Mutations in an antibody Fv against 2-hydroxymuconate tautomerase

The target was 2-hydroxymuconate tautomerase from Pseudomonadota: MPFARLTMSLDLPVDQRRDLCNELTDLIASALGKRRELTSVLMEVMDVHHWTVGGTDQPTAAHLEVCVTAGTNTEEQKAVFMVGAMALLRSALPDLNPATYIVVKEHPGTDWGYDGRSQADRARRRG

The starting Fv, with its heavy chain (HC) and light chain (LC) each numbered sequentially: VH: QVQLVQSGAEVKKPGSSVKVSCKASGGSFSRSSIHWVRQAPGQGLEWIGRIDPAYGETNYNQKFKGRATITADKSTSTAYMELSSLRSEDTAVYYCARGYLRYSYFFAYWGQGTLVTVSS VL: QIQLTQSPSSLSASVGDRVTITCSASSSDGLIYWYQQKPGKAPKAWIYYAFILASGVPSRFSGSGSGTDYTLTISSLQPEDFATYYCQQAESTPATFGGGTKVEIK

Folding the sequences together gives this model.
Amino acid sequence: MPFARLTMSLDLPVDQRRDLCNELTDLIASALGKRRELTSVLMEVMDVHHWTVGGTDQPTAAHLEVCVTAGTNTEEQKAVFMVGAMALLRSALPDLNPATYIVVKEHPGTDWGYDGRSQADRARRRG
Amino acid sequence: QVQLVQSGAEVKKPGSSVKVSCKASGGSFSRSSIHWVRQAPGQGLEWIGRIDPAYGETNYNQKFKGRATITADKSTSTAYMELSSLRSEDTAVYYCARGYLRYSYFFAYWGQGTLVTVSS
Amino acid sequence: QIQLTQSPSSLSASVGDRVTITCSASSSDGLIYWYQQKPGKAPKAWIYYAFILASGVPSRFSGSGSGTDYTLTISSLQPEDFATYYCQQAESTPATFGGGTKVEIK
């Protein structure tokens, strides 16, 4: 159900990208209580021509956004996810600036879905 | 499948050195750091240090800095830990370990351990 | 250096009991990991990122906690769960382990 977009400034070897994707999927499932098999992760590598923190170019940078349905996660779950996600990114990437952002994007259940059905529709059918 | 196979048990005299080997197979040798952890008889686990086999970068627990040397040989997929100026309290099982990601400290894979006994 | 304090250092419990092991960190730098070690064997990866069971770990095990305080729970103790359990942190160098909790079956 969740969709995650991870943007990185460094390309990783294929097996490292696979392991990072798997650990991120596991962390989303466990910390945010989401079904692993419905967790979609998009990993992007971007050239760092203009990736800055405090106006200073960053040789290594990352940004993570995770879309979830509003009302399905507590503040504590989101805080734990942010701690774990930052540790995960540091396991894959050297020298990340502390101002690396992990964003939990909450959407109204009417405004997103999968397989052509909104999350609000899926919630009504479950009862 | 990743495997870590270590060299056999050793008996050493105080003041000497020991060099333990750890051969990695079933995956890329340079995939992630190789760590060394020891366990004295009846005691807990103590991290010694690590090496990144791709770049040769090392980090050591300050307790062992100056006595421990960790190296790697890409051509044989083997890491080594050498401990010098051995004392009786260095008697322990020495493990090599690694995770999935280059800088991971979660040890998904462990060697079988190498008993080093330091006695006169 | 971050110190990890595990408690209890040992416990005895009956098959079927709920068992809880705690790990307290001296500062709150990141999530912790758990390992299981049986006598004469290398440690096994057990729980990572405080919550995620490693491959092959039975579902009766769970991890919880945040900040400085973490737990490992066995919902219904089985004879094969006799082992020593270690927590670990690695967000601050050097990586450190808790002192271990030995679980014995009555």
């Amino acid at each position: 159900m969740p969709f995650a977009r991870l943007t990185m400034s460094l390309d990783l070897p294929v097996d490292q990208r696979r392991d990072l994707c798997n650990e991120l999927t596991d962390l989303i499932a466990s910390a945010l209580g989401k079904r692993r098999e419905l967790t979609s992760v998009l990993m992007e590598v971007m050239d760092v021509h203009h990736w800055t923190v405090g106006g200073t170019d960053q040789p290594t940078a990352a940004h993570l956004e995770v879309c979830v349905t509003a009302g399905t996660n507590t503040e504590e779950q989101k805080a734990v996810f942010m701690v774990g996600a930052m540790a995960l990114l540091r396991s894959a990437l050297p020298d990340l600036n502390p101002a690396t952002y992990i964003v939990v994007k909450e959407h109204p259940g009417t405004d997103w879905g999968y397989d052509g059905r909104s999350q609000a529709d899926r919630a009504r059918r479950r009862g | 499948q990743v495997q870590l196979v270590q060299s056999g048990a050793e008996v050493k005299k105080p003041g000497s050195s020991v060099k333990v080997s750890c051969k990695a197979s079933g995956g890329s040798f340079s995939r992630s750091s190789i760590h060394w952890v020891r366990q004295a008889p009846g005691q807990g686990l103590e991290w010694i240090g690590r090496i990144d086999p791709a770049y040769g970068e090392t980090n050591y627990n300050q307790k062992f800095k100056g006595r421990a040397t960790i190296t790697a040989d890409k051509s044989t997929s083997t890491a080594y830990m050498e401990l010098s100026s051995l004392r009786s309290e260095d008697t322990a099982v020495y493990y090599c370990a690694r995770g999935y990601l280059r800088y991971s400290y979660f040890f998904a894979y462990w060697g079988q351990g190498t008993l080093v006994t330091v006695s006169s | 250096q971050i110190q990890l304090t595990q408690s209890p250092s040992s416990l005895s419990a009956s098959v079927g009991d709920r068992v809880t092991i705690t790990c307290s960190a001296s500062s709150s730098d990141g999530l912790i990991y758990w390992y299981q070690q049986k006598p004469g064997k290398a440690p096994k990866a057990w729980i990572y990122y405080a919550f995620i069971l490693a491959s092959g770990v039975p579902s009766r095990f769970s991890g919880s906690g945040s900040g400085t305080d973490y737990t490992l729970t066995i919902s219904s103790l089985q004879p094969e769960d006799f082992a020593t359990y270690y927590c670990q942190q690695a967000e601050s160098t050097p990586a450190t382990f808790g002192g271990g909790t030995k679980v014995e079956i009555k």

All structures and effects on binding described here were computed, and none was measured.

The first design changed LC F to W at position 51, in CDR-L2, and ranked far lower than the starting Fv. LC F51 had rested against target V80, a hydrophobic side chain on a helix. With tryptophan there, the Fv could not be placed on the target with confidence. The larger double ring may have been too bulky for the site, though there was no reliable structure to show this.

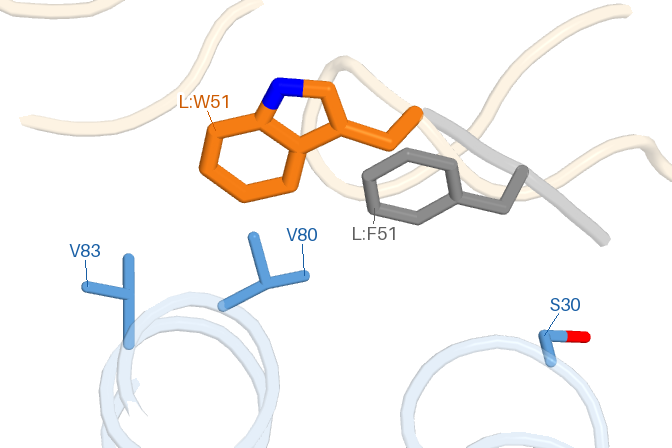
LC F to W at position 51, with the old side chain in gray, the new one in orange, and target S30, V80 and V83 in blue. These views use one predicted model apiece and draw its polar contacts as dashes; the text goes by what most predictions agree on, which may be fewer bonds.

Mutating HC R to S at position 31, in CDR-H1, was predicted to be beneficial. The arginine had made a backbone hydrogen bond to target Q16 and a salt bridge with target D19. Serine kept the hydrogen bond and gave up the salt bridge, while elsewhere LC E91 gained a salt bridge with target R90. The pairing with D19 was apparently dispensable, perhaps because ordering and desolvating a long, charged side chain cost as much as it returned. This design became the parent, the one on which further mutations were made.

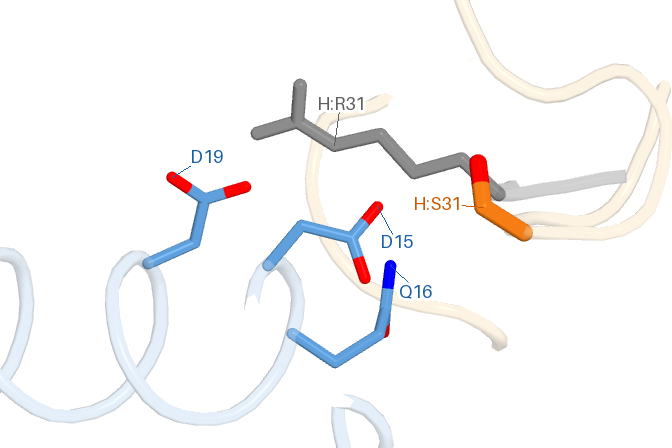
HC R to S at position 31, with target D15, Q16 and D19.

The next design changed LC F to Y at position 51 and was disfavored by the calculation. Tyrosine still lay against target V80, but the salt bridge between LC E91 and target R90 was lost. Its added hydroxyl may have been awkward to accommodate beside a nonpolar surface. Together with the tryptophan result, this suggested that the site preferred a plain ring without extra bulk or polarity, and LC F51 stayed.

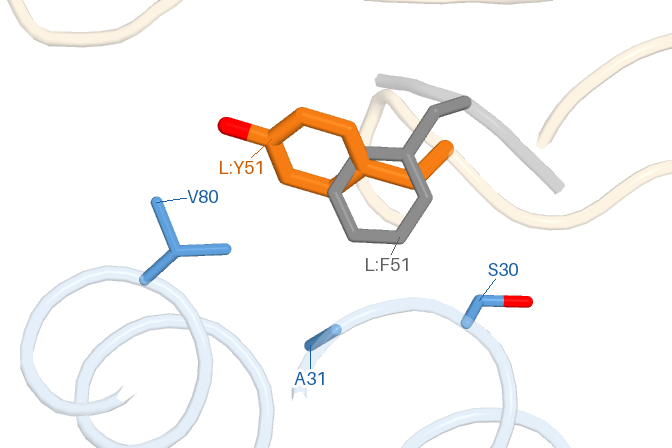
LC F to Y at position 51, with target S30, A31 and V80.

In CDR-L1, a mutation of LC L to N at position 31 ranked far below the parent. The leucine had covered target V80, V83 and G84, a nonpolar patch on one face of a helix. The asparagine design yielded no dependable model of the complex. Asparagine is close to leucine in size, so the likelier problem was its polar amide, for which those side chains offered no hydrogen-bonding partner.

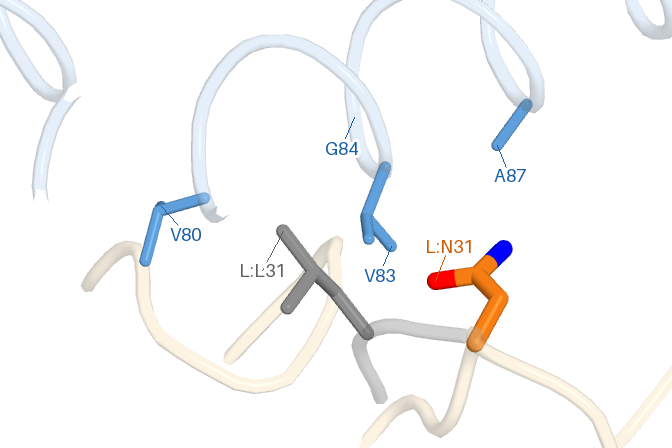
LC L to N at position 31, with target V80, V83, G84 and A87.

Changing LC I to W at position 52, in CDR-L2, was predicted to be strongly deleterious. The isoleucine had fitted against target D26, L27 and S30, on neighboring helical turns, whereas the tryptophan design had no well-defined binding mode. A compact aliphatic group probably suited this spot better than a broad, rigid ring, and the parent was kept.

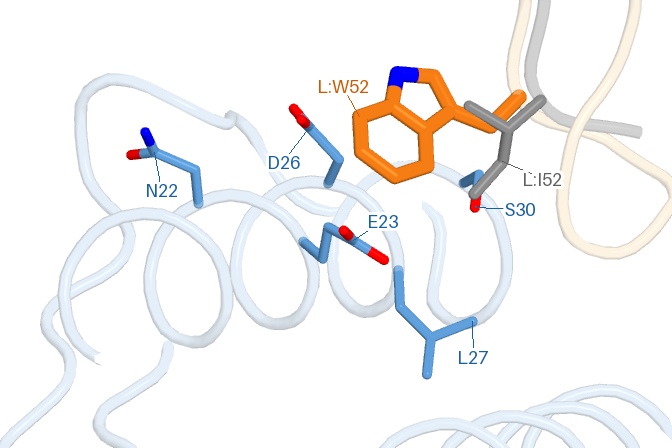
LC I to W at position 52, with target N22, E23, D26, L27 and S30.

A design with HC S to E at position 104, in CDR-H3, was heavily disfavored. The serine had only grazed target S91, yet with glutamate the calculation could not settle on a complex. A residue that makes little contact can still have little room to grow. The longer side chain may have crowded the loop, or its charge may have been unwelcome at a site that included the acidic target residues D19 and E23.

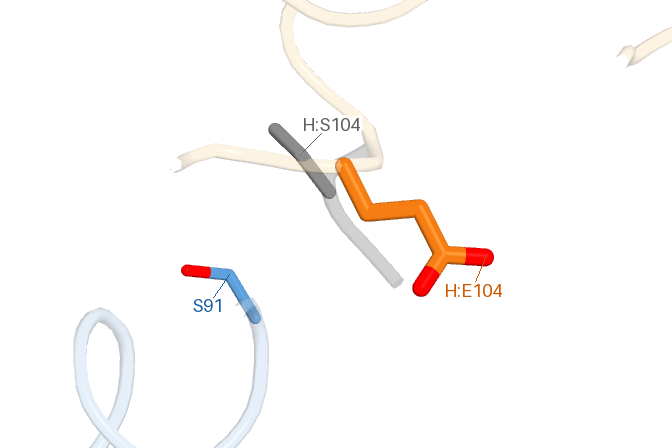
HC S to E at position 104, with the variant laid onto the parent's pose beside target S91.

Also in CDR-H3, HC L to I at position 101 ranked far lower than the parent. HC L101 had reached across two target helices, touching Q16, D19 and L20 on one and S91 and A92 on the other. With isoleucine, the placement of the Fv became uncertain. These side chains have the same volume and similar hydrophobicity, so the result pointed to shape: isoleucine branches next to the backbone, which may have spoiled the fit or altered the loop.

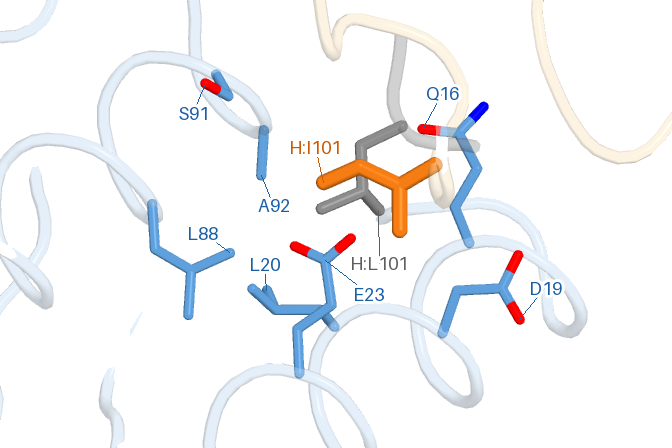
HC L to I at position 101, with target Q16, D19, L20, E23, L88, S91 and A92.

The calculation next took HC L to S at position 101 and strongly disfavored it. No trustworthy complex emerged for comparison with the leucine's contacts. Serine is small and polar, and presumably could not fill the space that leucine had occupied between target L20 and A92.

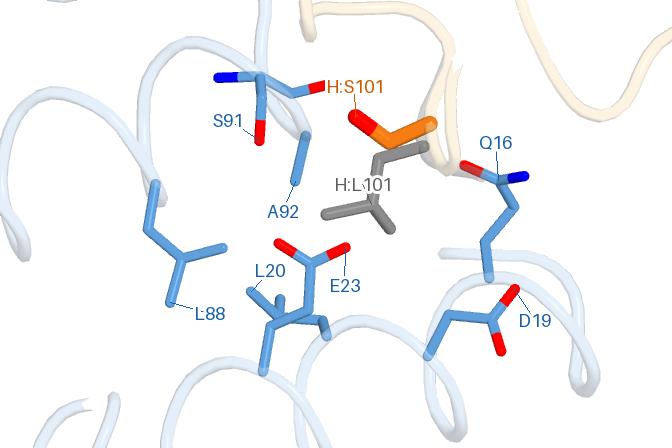
HC L to S at position 101, with the variant laid onto the parent's pose among target residues including Q16, L20, S91 and A92.

Two mutations were then combined, HC L to D at position 101 and LC L to D at position 31, and the pair was predicted to be severely deleterious. In the parent, the HC leucine had contacted target L20, A92 and their neighbors, and the LC leucine had covered target V80, V83 and G84. The variant could not be modelled reliably on the target. Burying carboxylates against such surfaces would be expected to be costly, although the shares of the two mutations could not be separated. Both leucines were retained.

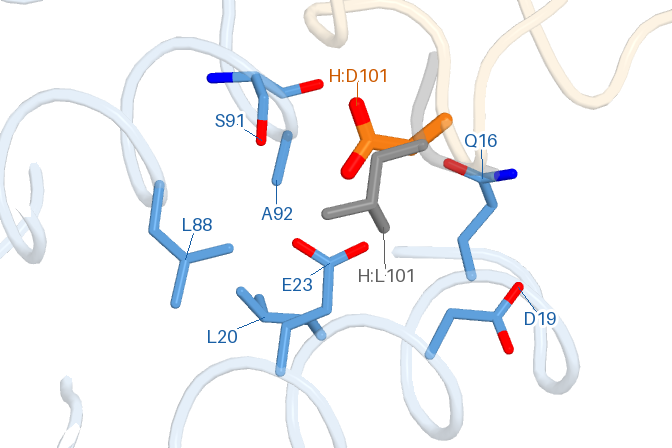
HC L to D at position 101, with the variant laid onto the parent's pose among target residues including D19, L20, E23 and A92.

Another design paired HC Y to R at position 100 with HC F to R at position 106, both in CDR-H3, and ranked higher than the parent. HC R100 did what the tyrosine had done, making a backbone hydrogen bond to target Q16 and lying against target D19. HC F106 had lacked any consistent contact, but HC R106 formed a salt bridge with target E23 and a hydrogen bond to target S91. Meanwhile, packing was lost between LC Y48 and target E23 and between LC I52 and target L27.

Added positive charge plausibly complemented this acidic stretch of the target. The new contacts appeared at HC position 106, but neither mutation was tested alone, so the gain belonged to the pair. Both arginines were carried forward with HC S31 in the new parent.

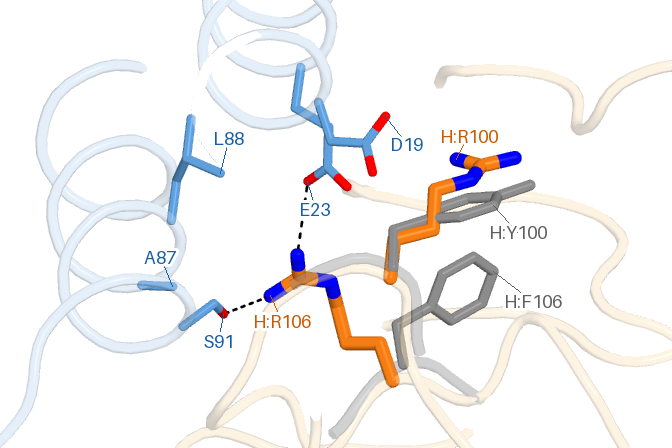
HC Y to R at position 100 and HC F to R at position 106, with target D19, E23, A87, L88 and S91.

Near the end of CDR-H3, HC A to K at position 108 was disfavored. Neither alanine nor lysine made lasting contact with the target, and the only other change was a new contact between LC L31 and target A87. The contacts did not explain the decline, and the mutation was dropped.

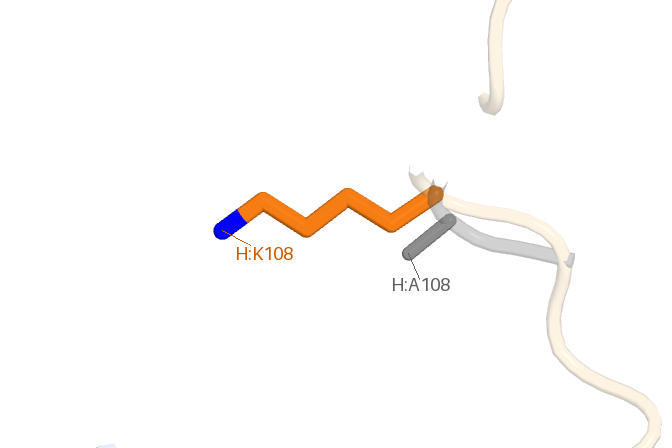
HC A to K at position 108, with the parent laid onto the variant's pose and no target residue near enough to draw.

Replacing HC S with T at position 30, in CDR-H1, was favored by the calculation. Neither residue engaged the target steadily. Elsewhere, LC Y49 gained packing against target E23, and LC I52 recovered its contact with target L27. Any effect of the extra methyl group was probably indirect, perhaps through a small shift in how the Fv sat. This design became the parent.

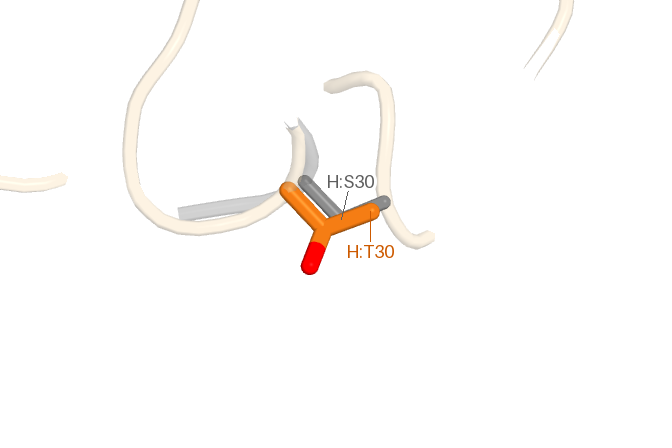
HC S to T at position 30, with no target residue near enough to draw.

A combination of HC E to K at position 57, in CDR-H2, and LC L to H at position 31 ranked lower. HC position 57 had no regular contact before or after. LC L31 had touched target V80 and V83, while the histidine touched target A87 instead. LC E91 lost its own contact with A87, and LC Y49 traded packing against target E23 for target L88. Leaving the valines uncovered was a plausible cause, in keeping with the other polar replacements of LC L31, but the HC mutation could also have contributed. Neither was kept.

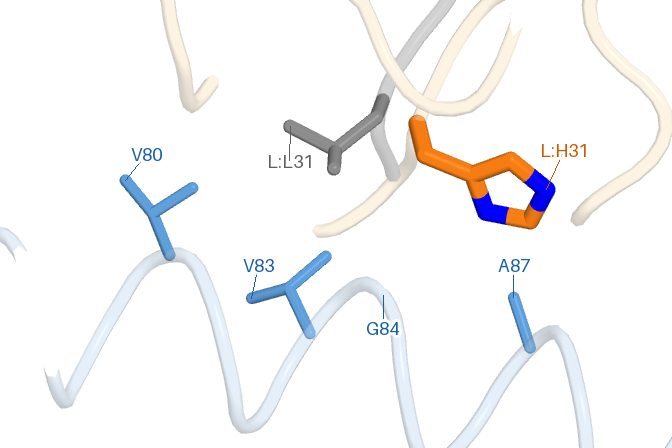
LC L to H at position 31, with target V80, V83, G84 and A87.

Mutation of LC G to D at position 30, in CDR-L1, was predicted to be highly deleterious. The glycine had brushed target V83, and the aspartate made no persistent contact. The neighboring LC L31 came away from target V80, while LC Y49 lost its packing against target E23 and gained a contact with target A87. Glycine permits backbone conformations that other residues resist, so replacing it may have reshaped the loop that positioned LC L31.

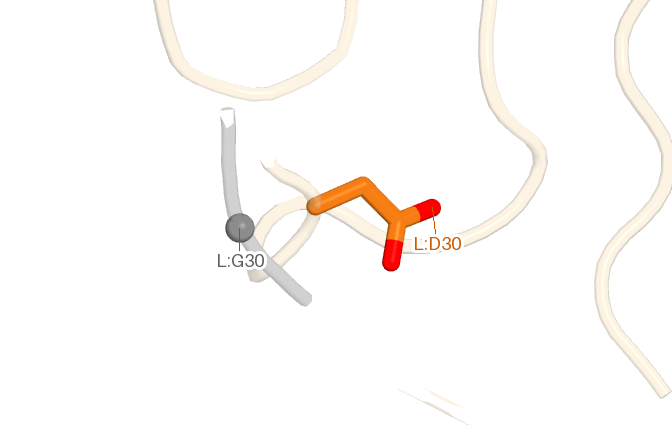
LC G to D at position 30, with the parent laid onto the variant's pose and no target residue near enough to draw.

HC A to K at position 108 was tried on the parent that now carried HC T30, and it ranked lower. As before, neither residue held a contact with the target. This time LC Y49 lost its packing against target E23, which could not account for the earlier result. An effect on the base of CDR-H3 would fit both designs, but remained a guess.

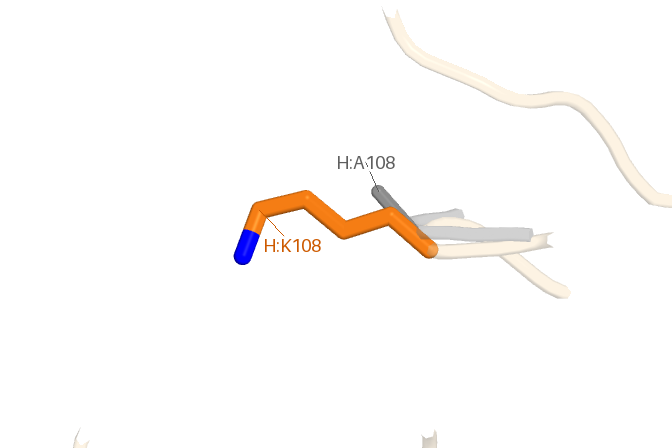
HC A to K at position 108, with no target residue close enough to be shown.

The best design overall carried four HC mutations: S to T at position 30, R to S at position 31, Y to R at position 100 and F to R at position 106. Its LC was unchanged. It ranked far higher than the starting Fv, and its interface was predicted with confidence.

Its sequence was: VH: QVQLVQSGAEVKKPGSSVKVSCKASGGSFTSSSIHWVRQAPGQGLEWIGRIDPAYGETNYNQKFKGRATITADKSTSTAYMELSSLRSEDTAVYYCARGRLRYSYRFAYWGQGTLVTVSS VL: QIQLTQSPSSLSASVGDRVTITCSASSSDGLIYWYQQKPGKAPKAWIYYAFILASGVPSRFSGSGSGTDYTLTISSLQPEDFATYYCQQAESTPATFGGGTKVEIK

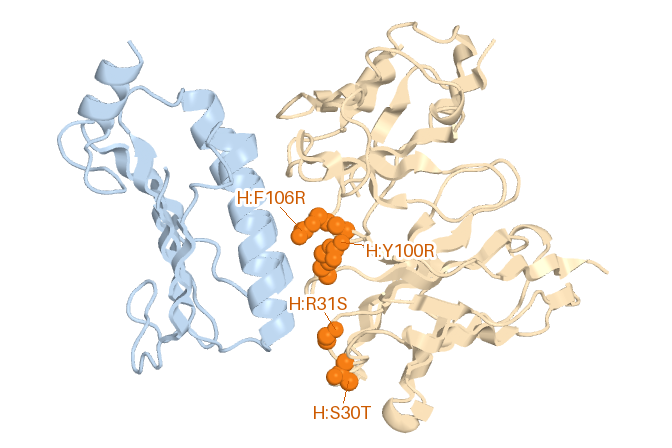
The whole final complex, with the target in pale blue, the Fv in pale orange, and the side chains that differ from the start as orange spheres.

Taken together, the predictions favored closely fitted hydrophobic side chains, with positive charge facing the target's acidic helix. HC position 101 called for leucine, spanning target D19, L20, S91 and A92. The preferred LC residues were L31 on target V80 and V83, F51 on target V80, and I52 along target D26, L27 and S30, with glycine at LC position 30. HC R100 and R106 were favored as a pair, the first lying against target D19 and the second bonding to target E23 and S91. In CDR-H1, the small polar residues HC T30 and S31 were preferred.

Backbone hydrogen bonds tied HC S31, R100 and R102 to target Q16. HC Y103 bonded to the backbone of target S91 and covered S91 through P94, LC Y49 hydrogen-bonded to target E23, and LC E91 lay against target A87. HC R102 and Y103 and LC Y49 and E91 were never mutated, so their side-chain needs remained untested.

The predictions argued against larger rings at LC positions 51 and 52, polar residues at LC position 31, and even the conservative isoleucine at HC position 101. They also disfavored every design that introduced an acidic residue, whether at HC position 101 or 104 or LC position 30 or 31. Positive charge was no general remedy either: lysine at HC position 108, with no partner on the target, was disfavored on both parents.